Shaping a minibinder against signal peptidase I

The target was signal peptidase I from a Dehalococcoidia bacterium, a member of the enzyme family that cuts signal peptides from exported proteins.

The target sequence, possibly a single domain: MFAQKVIQLSTRLHHWIQGKRFRTISVKGNSMAPSFSNGTRISIDRNRYKMDRPILGDVVVFTHPGVKQTTFLKRIVGLPGDLIELKRERIFVNNQPVTANAKGPIGHSHLLDLMWTLERDEYFVLGDNTSDSLDSRRLGPIKLSWILGKVW

The starting binder, 89 residues long: MTKEEFKELKKKTKKIYKKLKKKVKKKAKELGLSKDKLSLFEVKYPNGDSAVTFFLDEDGNFTASSKALLLNPDDSDDFEVYPIEEKDI

Predicted complex (target, then binder):
């Protein structure tokens, strides 16, 4: 009887601590300015993609194996199966320019002309501040398994 | 783009990536980089920037960050490899 009460209490406390779906973080850096400025607090839905897939315009938090100690905050602009082209420093998704959703140059000057065909689990991401963002233009597409959650 | 043009660009792209990977491995060895540090390398041609990036995976192998097709492939040997620094992140 005594040991059973201790186990029940401990289990309930662990459930409450471990069950959080939403996590608040502070934005670091300027790659999502002006949408999310450095120091802005945002809420991340960690469960959004357990049963669902990212859609265009979702803002996601992810990690990259080449930058293990950094989390990134970027916007989904390309989905699995999309044809992505970087041509003349502009991004095209299925032959449509991404200038309507991002003012000014999308990429950095001097980038080579590139083409991606996104695989089944691949997404293309850009920072909203295209002149000051390390994103898929340089990192390549990201994998679904690298995405930690969606900005709520 | 025709199917034949795509196939030819893919072949040239693979050949170039193989050469770049060898240079990236050499540069990483010169710098003494390890698995627990930032391990991104950018390849630049003489005319400016490149979007071809490599990273060190957990098995110690360099992998291209993307499978990007090079639309204007340049098979010269005049490229340089640079690490991406923490200040650039």
């Amino acid at each position: 009887m005594f040991a059973q009460k201790v186990i029940q209490l401990s289990t309930r406390l662990h459930h409450w601590i471990q069950g959080k779906r939403f996590r608040t973080i502070s934005v670091k850096g300027n790659s999502m300015a002006p949408s999310f400025s450095n120091g802005t607090r945002i809420s991340i839905d960690r469960n959004r993609y357990k049963m669902d897939r990212p859609i265009l315009g979702d803002v996601v938090v992810f990690t990259h194996p080449g930058v293990k100690q950094t989390t990134f905050l970027k916007r989904i602009v390309g989905l699995p199966g999309d044809l992505i082209e970087l041509k003349r420093e502009r991004i095209f998704v299925n032959n449509q320019p991404v200038t309507a959703n991002a003012k000014g140059p999308i990429g950095h000057s001097h980038l080579l002309d590139l083409m991606w065909t996104l695989e089944r689990d691949e997404y293309f991401v850009l920072g909203d501040n295209t002149s000051d963002s390390l994103d898929s233009r340089r990192l390549g597409p990201i994998k679904l398994s690298w995405i930690l959650g969606k900005v709520w | 783009m025709t199917k034949e043009e795509f196939k030819e660009l893919k072949k040239k792209t693979k050949k170039i990536y193989k050469k770049l990977k060898k240079k990236v491995k050499k540069k990483a060895k010169e710098l003494g980089l390890s698995k627990d540090k930032l391990s991104l390398f950018e390849v630049k041609y003489p005319n400016g920037d490149s979007a071809v990036t490599f990273f060190l995976d957990e098995d110690g192998n360099f992998t291209a960050s993307s499978k990007a097709l090079l639309l204007n492939p340049d098979d010269s040997d005049d490229f340089e490899v640079y690490p991406i620094e923490e200040k650039d992140i």

The site took in the target's loop from H64 to T70, a stretch from S109 to W116 that runs from loop into strand, and the loop from R138 to P141, along with F72, K87 and L134. All structures and binding effects described here were computed, not measured. Each candidate carried two swaps and was compared with the baseline, the best design up to that point.

The first candidate was L20Y/D75N. Neither L20, in the binder's first helix, nor D75, in a loop, had a lasting contact with the target. The variant was predicted to be a stronger binder than the starting design and became the baseline. Y20 grazed the target's L112, while N75 made no steady contact. The larger ring may have helped cover that leucine, but so light a touch explains little, and neither swap was tested alone.

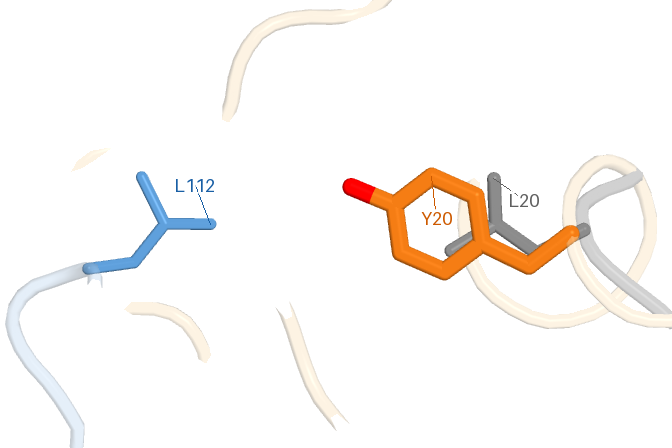
L20Y beside the target's L112, with the old side chain in gray, the new one in orange and target residues in blue, as in all the close-ups. In every panel, a dashed line is a polar contact in that particular model; only those that persist from model to model count as bonds in the text.

Next came F6H/L56F. The binder's helical F6 rested against the target's M115, and L56, in the second strand, brushed the target's P65. The pair left predicted binding about the same and was not kept. H6 only skimmed M115, F56 stayed marginal, and the binder's K35 gained a backbone hydrogen bond to the target's K68. Either the phenylalanine contact mattered little or the changes offset each other.

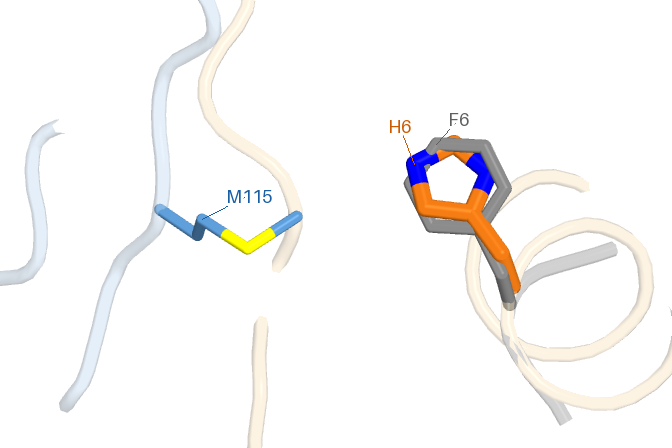
F6H next to the target's M115.

M1Q/L69F changed two binder loop residues that lay against the target's M115, with L69 also bonding to it backbone to backbone. Against the baseline, the computed outcome was negative for binding. F69 preserved both interactions, but Q1 lost hold of the target. Replacing a greasy methionine with a polar amide may have been the cost, though a poorer fit of the F69 ring could also have contributed.

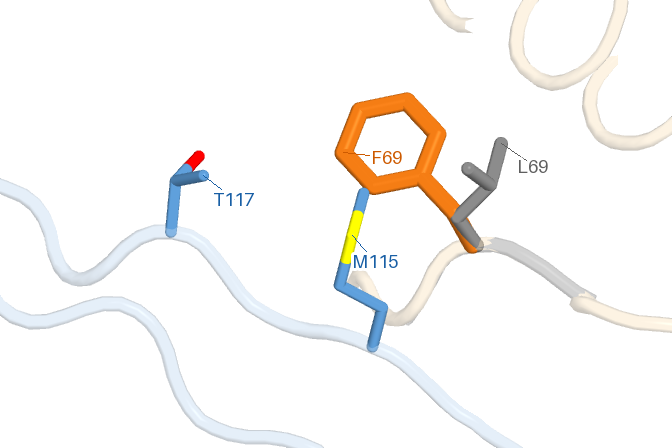
L69F with the target's M115 and T117.

In S50K/S66N, the binder's strand residue S50 had shared backbone hydrogen bonds with the target's H110 and L112 and also bonded to R138. S66, in a loop, touched and hydrogen-bonded to the target's W116. The predicted effect was roughly neutral. K50 kept the backbone bonds but put a positive charge near R138, and N66 did what the serine had done. Main-chain pairing depends little on the side chain, which may explain the tolerance.

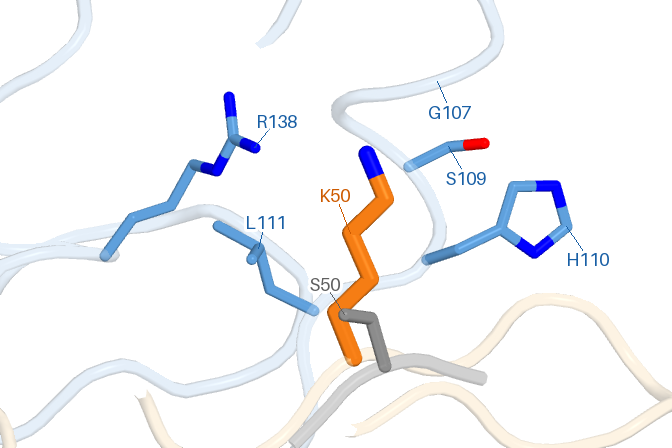
S50K among the target's G107, S109, H110, L111 and R138.

S65R/L71D altered two binder loop positions. S65 sat against the target's L139, while L71 nestled among K87, D113, L114 and M115 and made a backbone bond with D113. The pair was predicted to be highly unfavorable for binding, and the binder could not be placed reliably. Both swaps brought charge to largely hydrophobic spots, and D71 might also have been repelled by D113, so either could have been responsible.

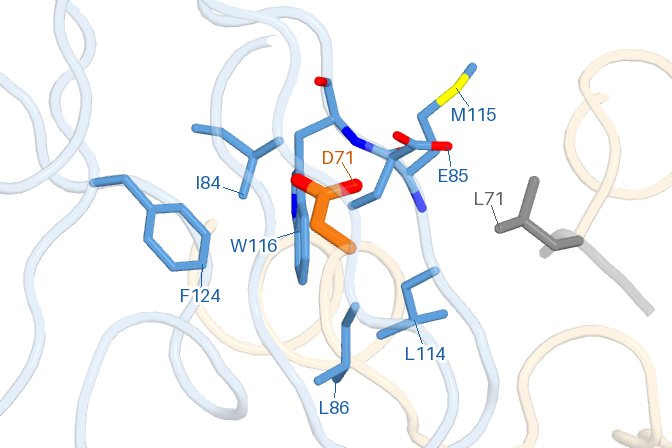
L71D, with the variant laid onto the earlier pose, near the target's I84, E85, L86, L114, M115, W116 and F124.

E42D/D49T followed. E42, in the binder's first strand, formed a salt bridge with the target's R138, and D49, in the second, leaned on the target's L112. This variant was modelled as much the same as the baseline in binding. D42 maintained the bridge, and T49 lay along H110, L111 and L112. A shorter acid apparently sufficed, while the threonine's broader contact brought no net gain.

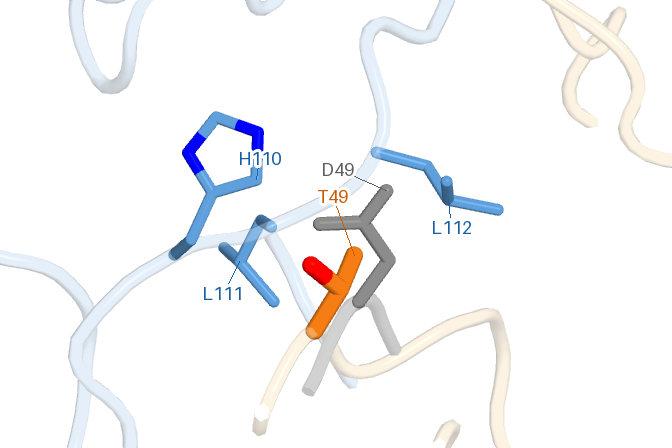
D49T alongside the target's H110, L111 and L112.

E42W/I89F replaced that same bridging glutamate and the binder's terminal I89, which tucked against the target's V67, T70, F72 and L134. The swaps greatly weakened predicted binding, leaving no trustworthy model of the complex. Tryptophan cannot form a salt bridge with R138, which made it a plausible culprit, but the phenylalanine might also have crowded its patch.

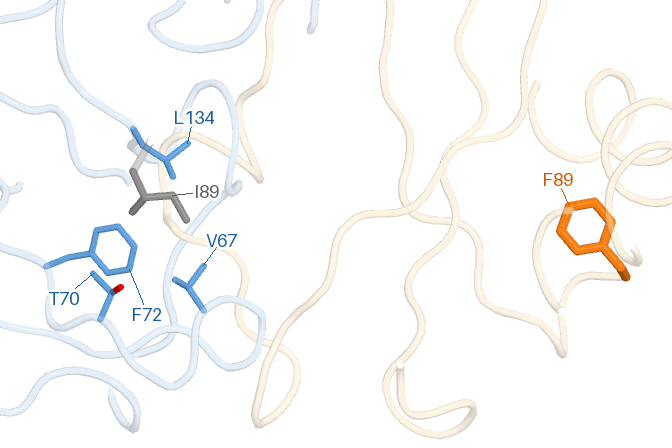
I89F, with the variant laid onto the earlier pose, by the target's V67, T70, F72 and L134.

D88Y/I89R also changed the binder's tail, where D88 had only a glancing contact with the target's I106 and I89 occupied the patch just described. The computed outcome was essentially flat for binding. Y88 settled on the target's L134, while R89 stayed against V67 and T70 and hydrogen-bonded to T70 and the K68 backbone. The tail seemed able to trade some hydrophobic contact for polar bonds, perhaps helped by the tyrosine taking over at L134.

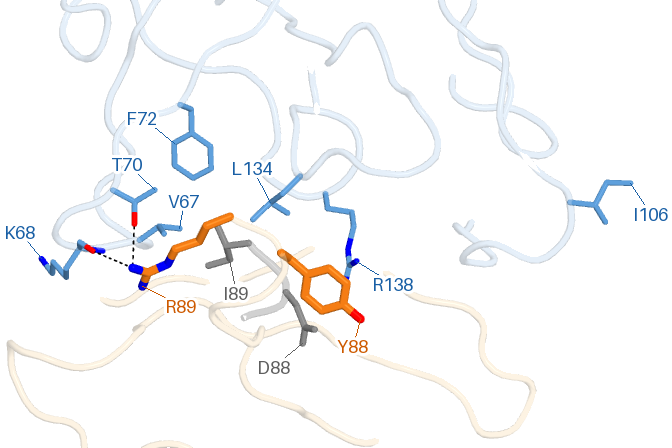
I89R and D88Y with the target's V67, K68, T70, F72, I106, L134 and R138.

In K37R/T53E, the binder's loop residue K37 had rested on the target's Q69, and its strand residue T53 had hydrogen-bonded to the backbone of the target's R138. The predicted effect on binding was severely unfavorable, and no dependable pose emerged. Lysine to arginine is a mild change, so suspicion fell more on the long, charged glutamate, which cannot donate a hydrogen bond as threonine's hydroxyl can. That remained an inference.

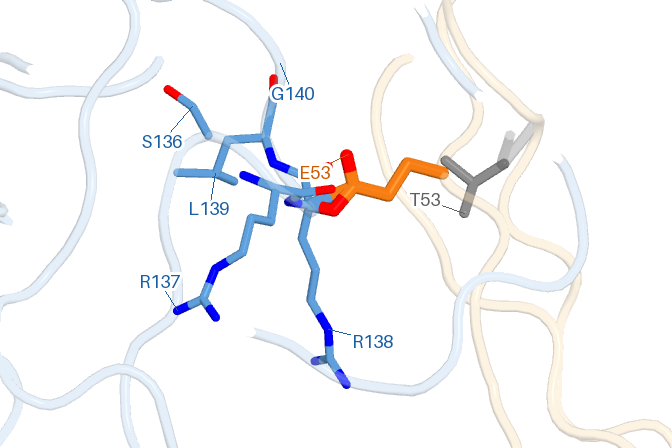
T53E near the target's S136, R137, R138, L139 and G140.

L40S/L56R involved both binder strands. L40 lay across the target's G66, V67 and L139, whereas L56 just reached P65. The combination was predicted to be unfavorable for binding. S40 hydrogen-bonded to the G66 backbone but gave up the leucine's packing, and R56 remained peripheral. A small polar group was probably a poor substitute on this hydrophobic surface, although the arginine could have strained the binder itself.

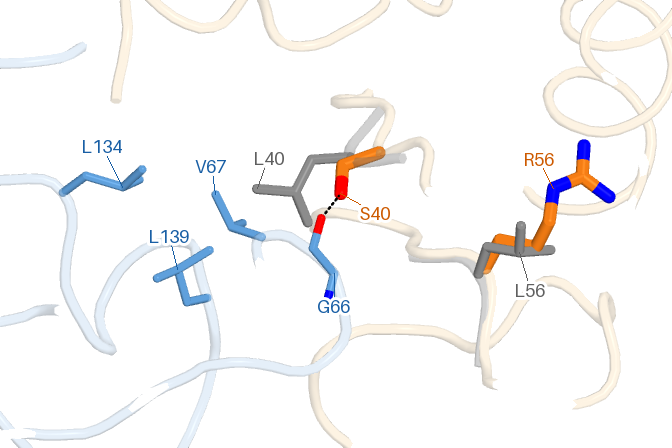
L40S and L56R, shown with the target's G66, V67, L134 and L139.

Y20I/E86K changed the helical tyrosine that grazed the target's L112 and a binder loop glutamate with no regular partner. The variant was predicted to be a weaker binder than the baseline. I20 did not reach the target, and K86 came lightly against the target's K68. The result fit a benefit from tyrosine over aliphatic residues at position 20, but bringing two lysines together could equally have hurt.

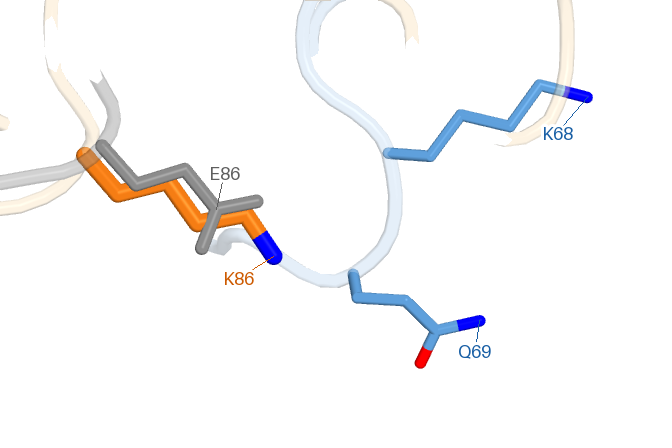
E86K near the target's K68 and Q69.

F55Q/S66T targeted the binder's strand residue F55, which covered the target's H64, P65 and G66, and S66, the partner of the target's W116. The swaps sharply weakened predicted binding. The binder shifted, neither new residue held a contact, and its L40 came away from the target's L139. Since asparagine had been tolerated at position 66, loss of the aromatic ring looked the likelier cause, though threonine's branched shape might have fit badly too.

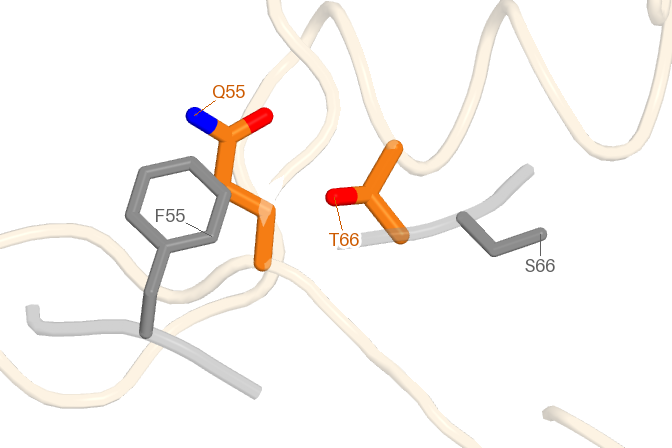
F55Q and S66T, with the old binder laid onto the new pose and no target residue close enough to draw.

K37Y/N72P changed the binder's K37, against the target's Q69, and its loop residue N72, hydrogen-bonded to the target's D113. Relative to the baseline, the computed outcome was strongly negative for binding, with no convincing placement of the binder. Proline lacks a hydrogen-bond donor and could have distorted the loop carrying L71. Still, both candidates that replaced K37 fared badly, so that position could not be dismissed.

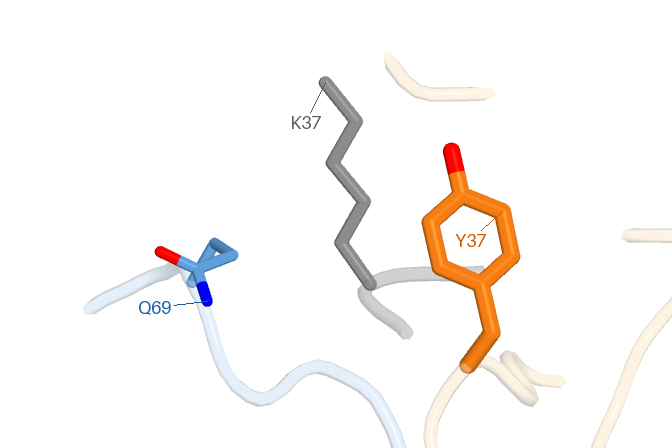
K37Y, with the variant laid onto the earlier pose, beside the target's Q69.

E42F/T53N replaced two binder residues that held the target's R138, one by its charge and the other by its backbone. The predicted effect was very unfavorable for binding, and the pose was again uncertain. Phenylalanine removed the acid, and asparagine may have been unable to reproduce the threonine's bond geometry. This echoed the earlier losses involving these positions without separating their contributions.

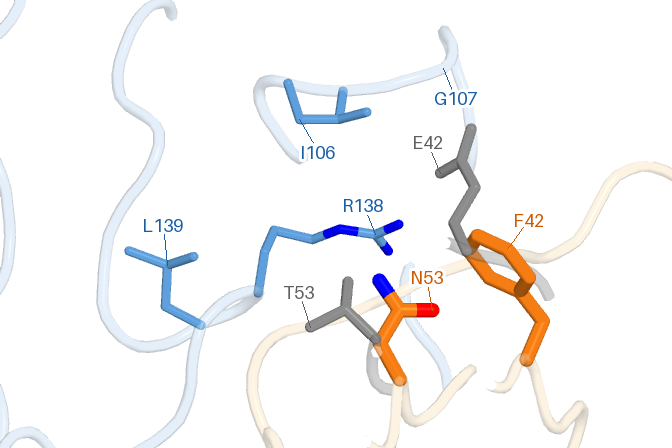
T53N and E42F, with the variant laid onto the earlier pose, near the target's I106, G107, R138 and L139.

In F6M/S39F, the binder's F6 had lain on the target's M115, and its loop residue S39 had bonded to the backbone of the target's G66. The pair was predicted to be about neutral for binding. M6 kept the M115 contact, while F39 merely brushed G66. Neither the ring at position 6 nor the serine at 39 seemed essential.

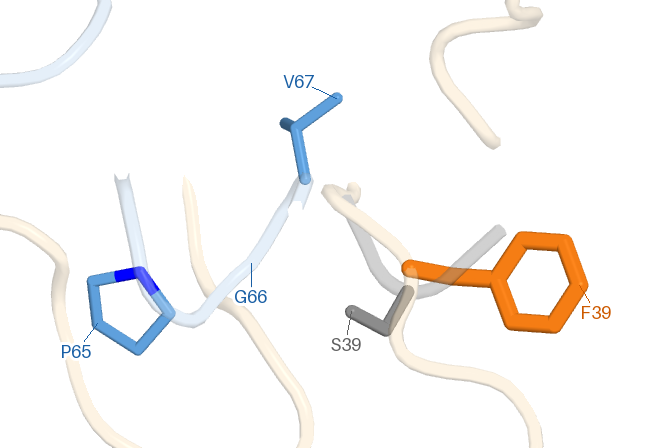
S39F beside the target's P65, G66 and V67.

L33F/S34D changed neighboring binder loop residues, neither in steady contact with the target. The variant was predicted to be a stronger binder than the baseline and replaced it. F33 and D34 made no lasting contacts either, but nearby K37 gained a backbone-to-backbone hydrogen bond with the target's K68. The swaps may have settled the loop into a better shape, an indirect effect that could not be assigned to either one.

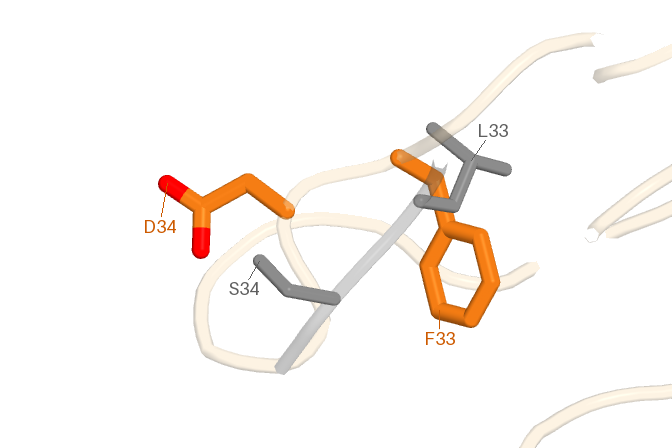
L33F and S34D, with no target residue close enough to draw.

The best design overall carried L20Y/L33F/S34D/D75N. It was predicted to bind far better than the start, with a confidently modelled interface.

The final sequence: MTKEEFKELKKKTKKIYKKYKKKVKKKAKELGFDKDKLSLFEVKYPNGDSAVTFFLDEDGNFTASSKALLLNPDNSDDFEVYPIEEKDI

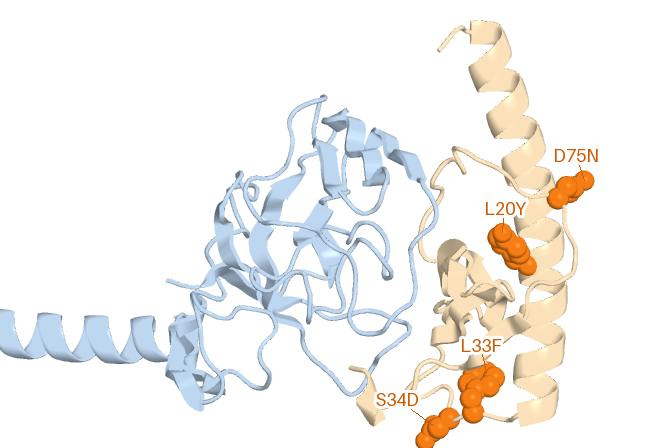
The final complex, with the target in pale blue, the binder in pale orange and side chains that differ from the start as orange spheres.

Read with the caveat that swaps always came in pairs, the predictions favored a binder that held the target's R138 with an acid at position 42, glutamate or aspartate, and threonine at 53. They favored hydrophobic cover from the binder's L40 over V67 and L139, F55 over H64 to G66, and L71 and M1 around M115. The favored design also paired its backbone with the target through positions 37, 39, 50, 69 and 71, and kept a small polar residue at 66 for W116 and asparagine at 72 for D113.

Binder positions 6, 39, 49, 50, 88 and 89 tolerated some change. The predictions argued against rings at 42, glutamate or asparagine at 53, charge at 65 and 71, polar replacements for the hydrophobic anchors and proline at 72, and for caution with K37. The predicted gains came from the edge of the interface and beyond, with those central contacts left in place.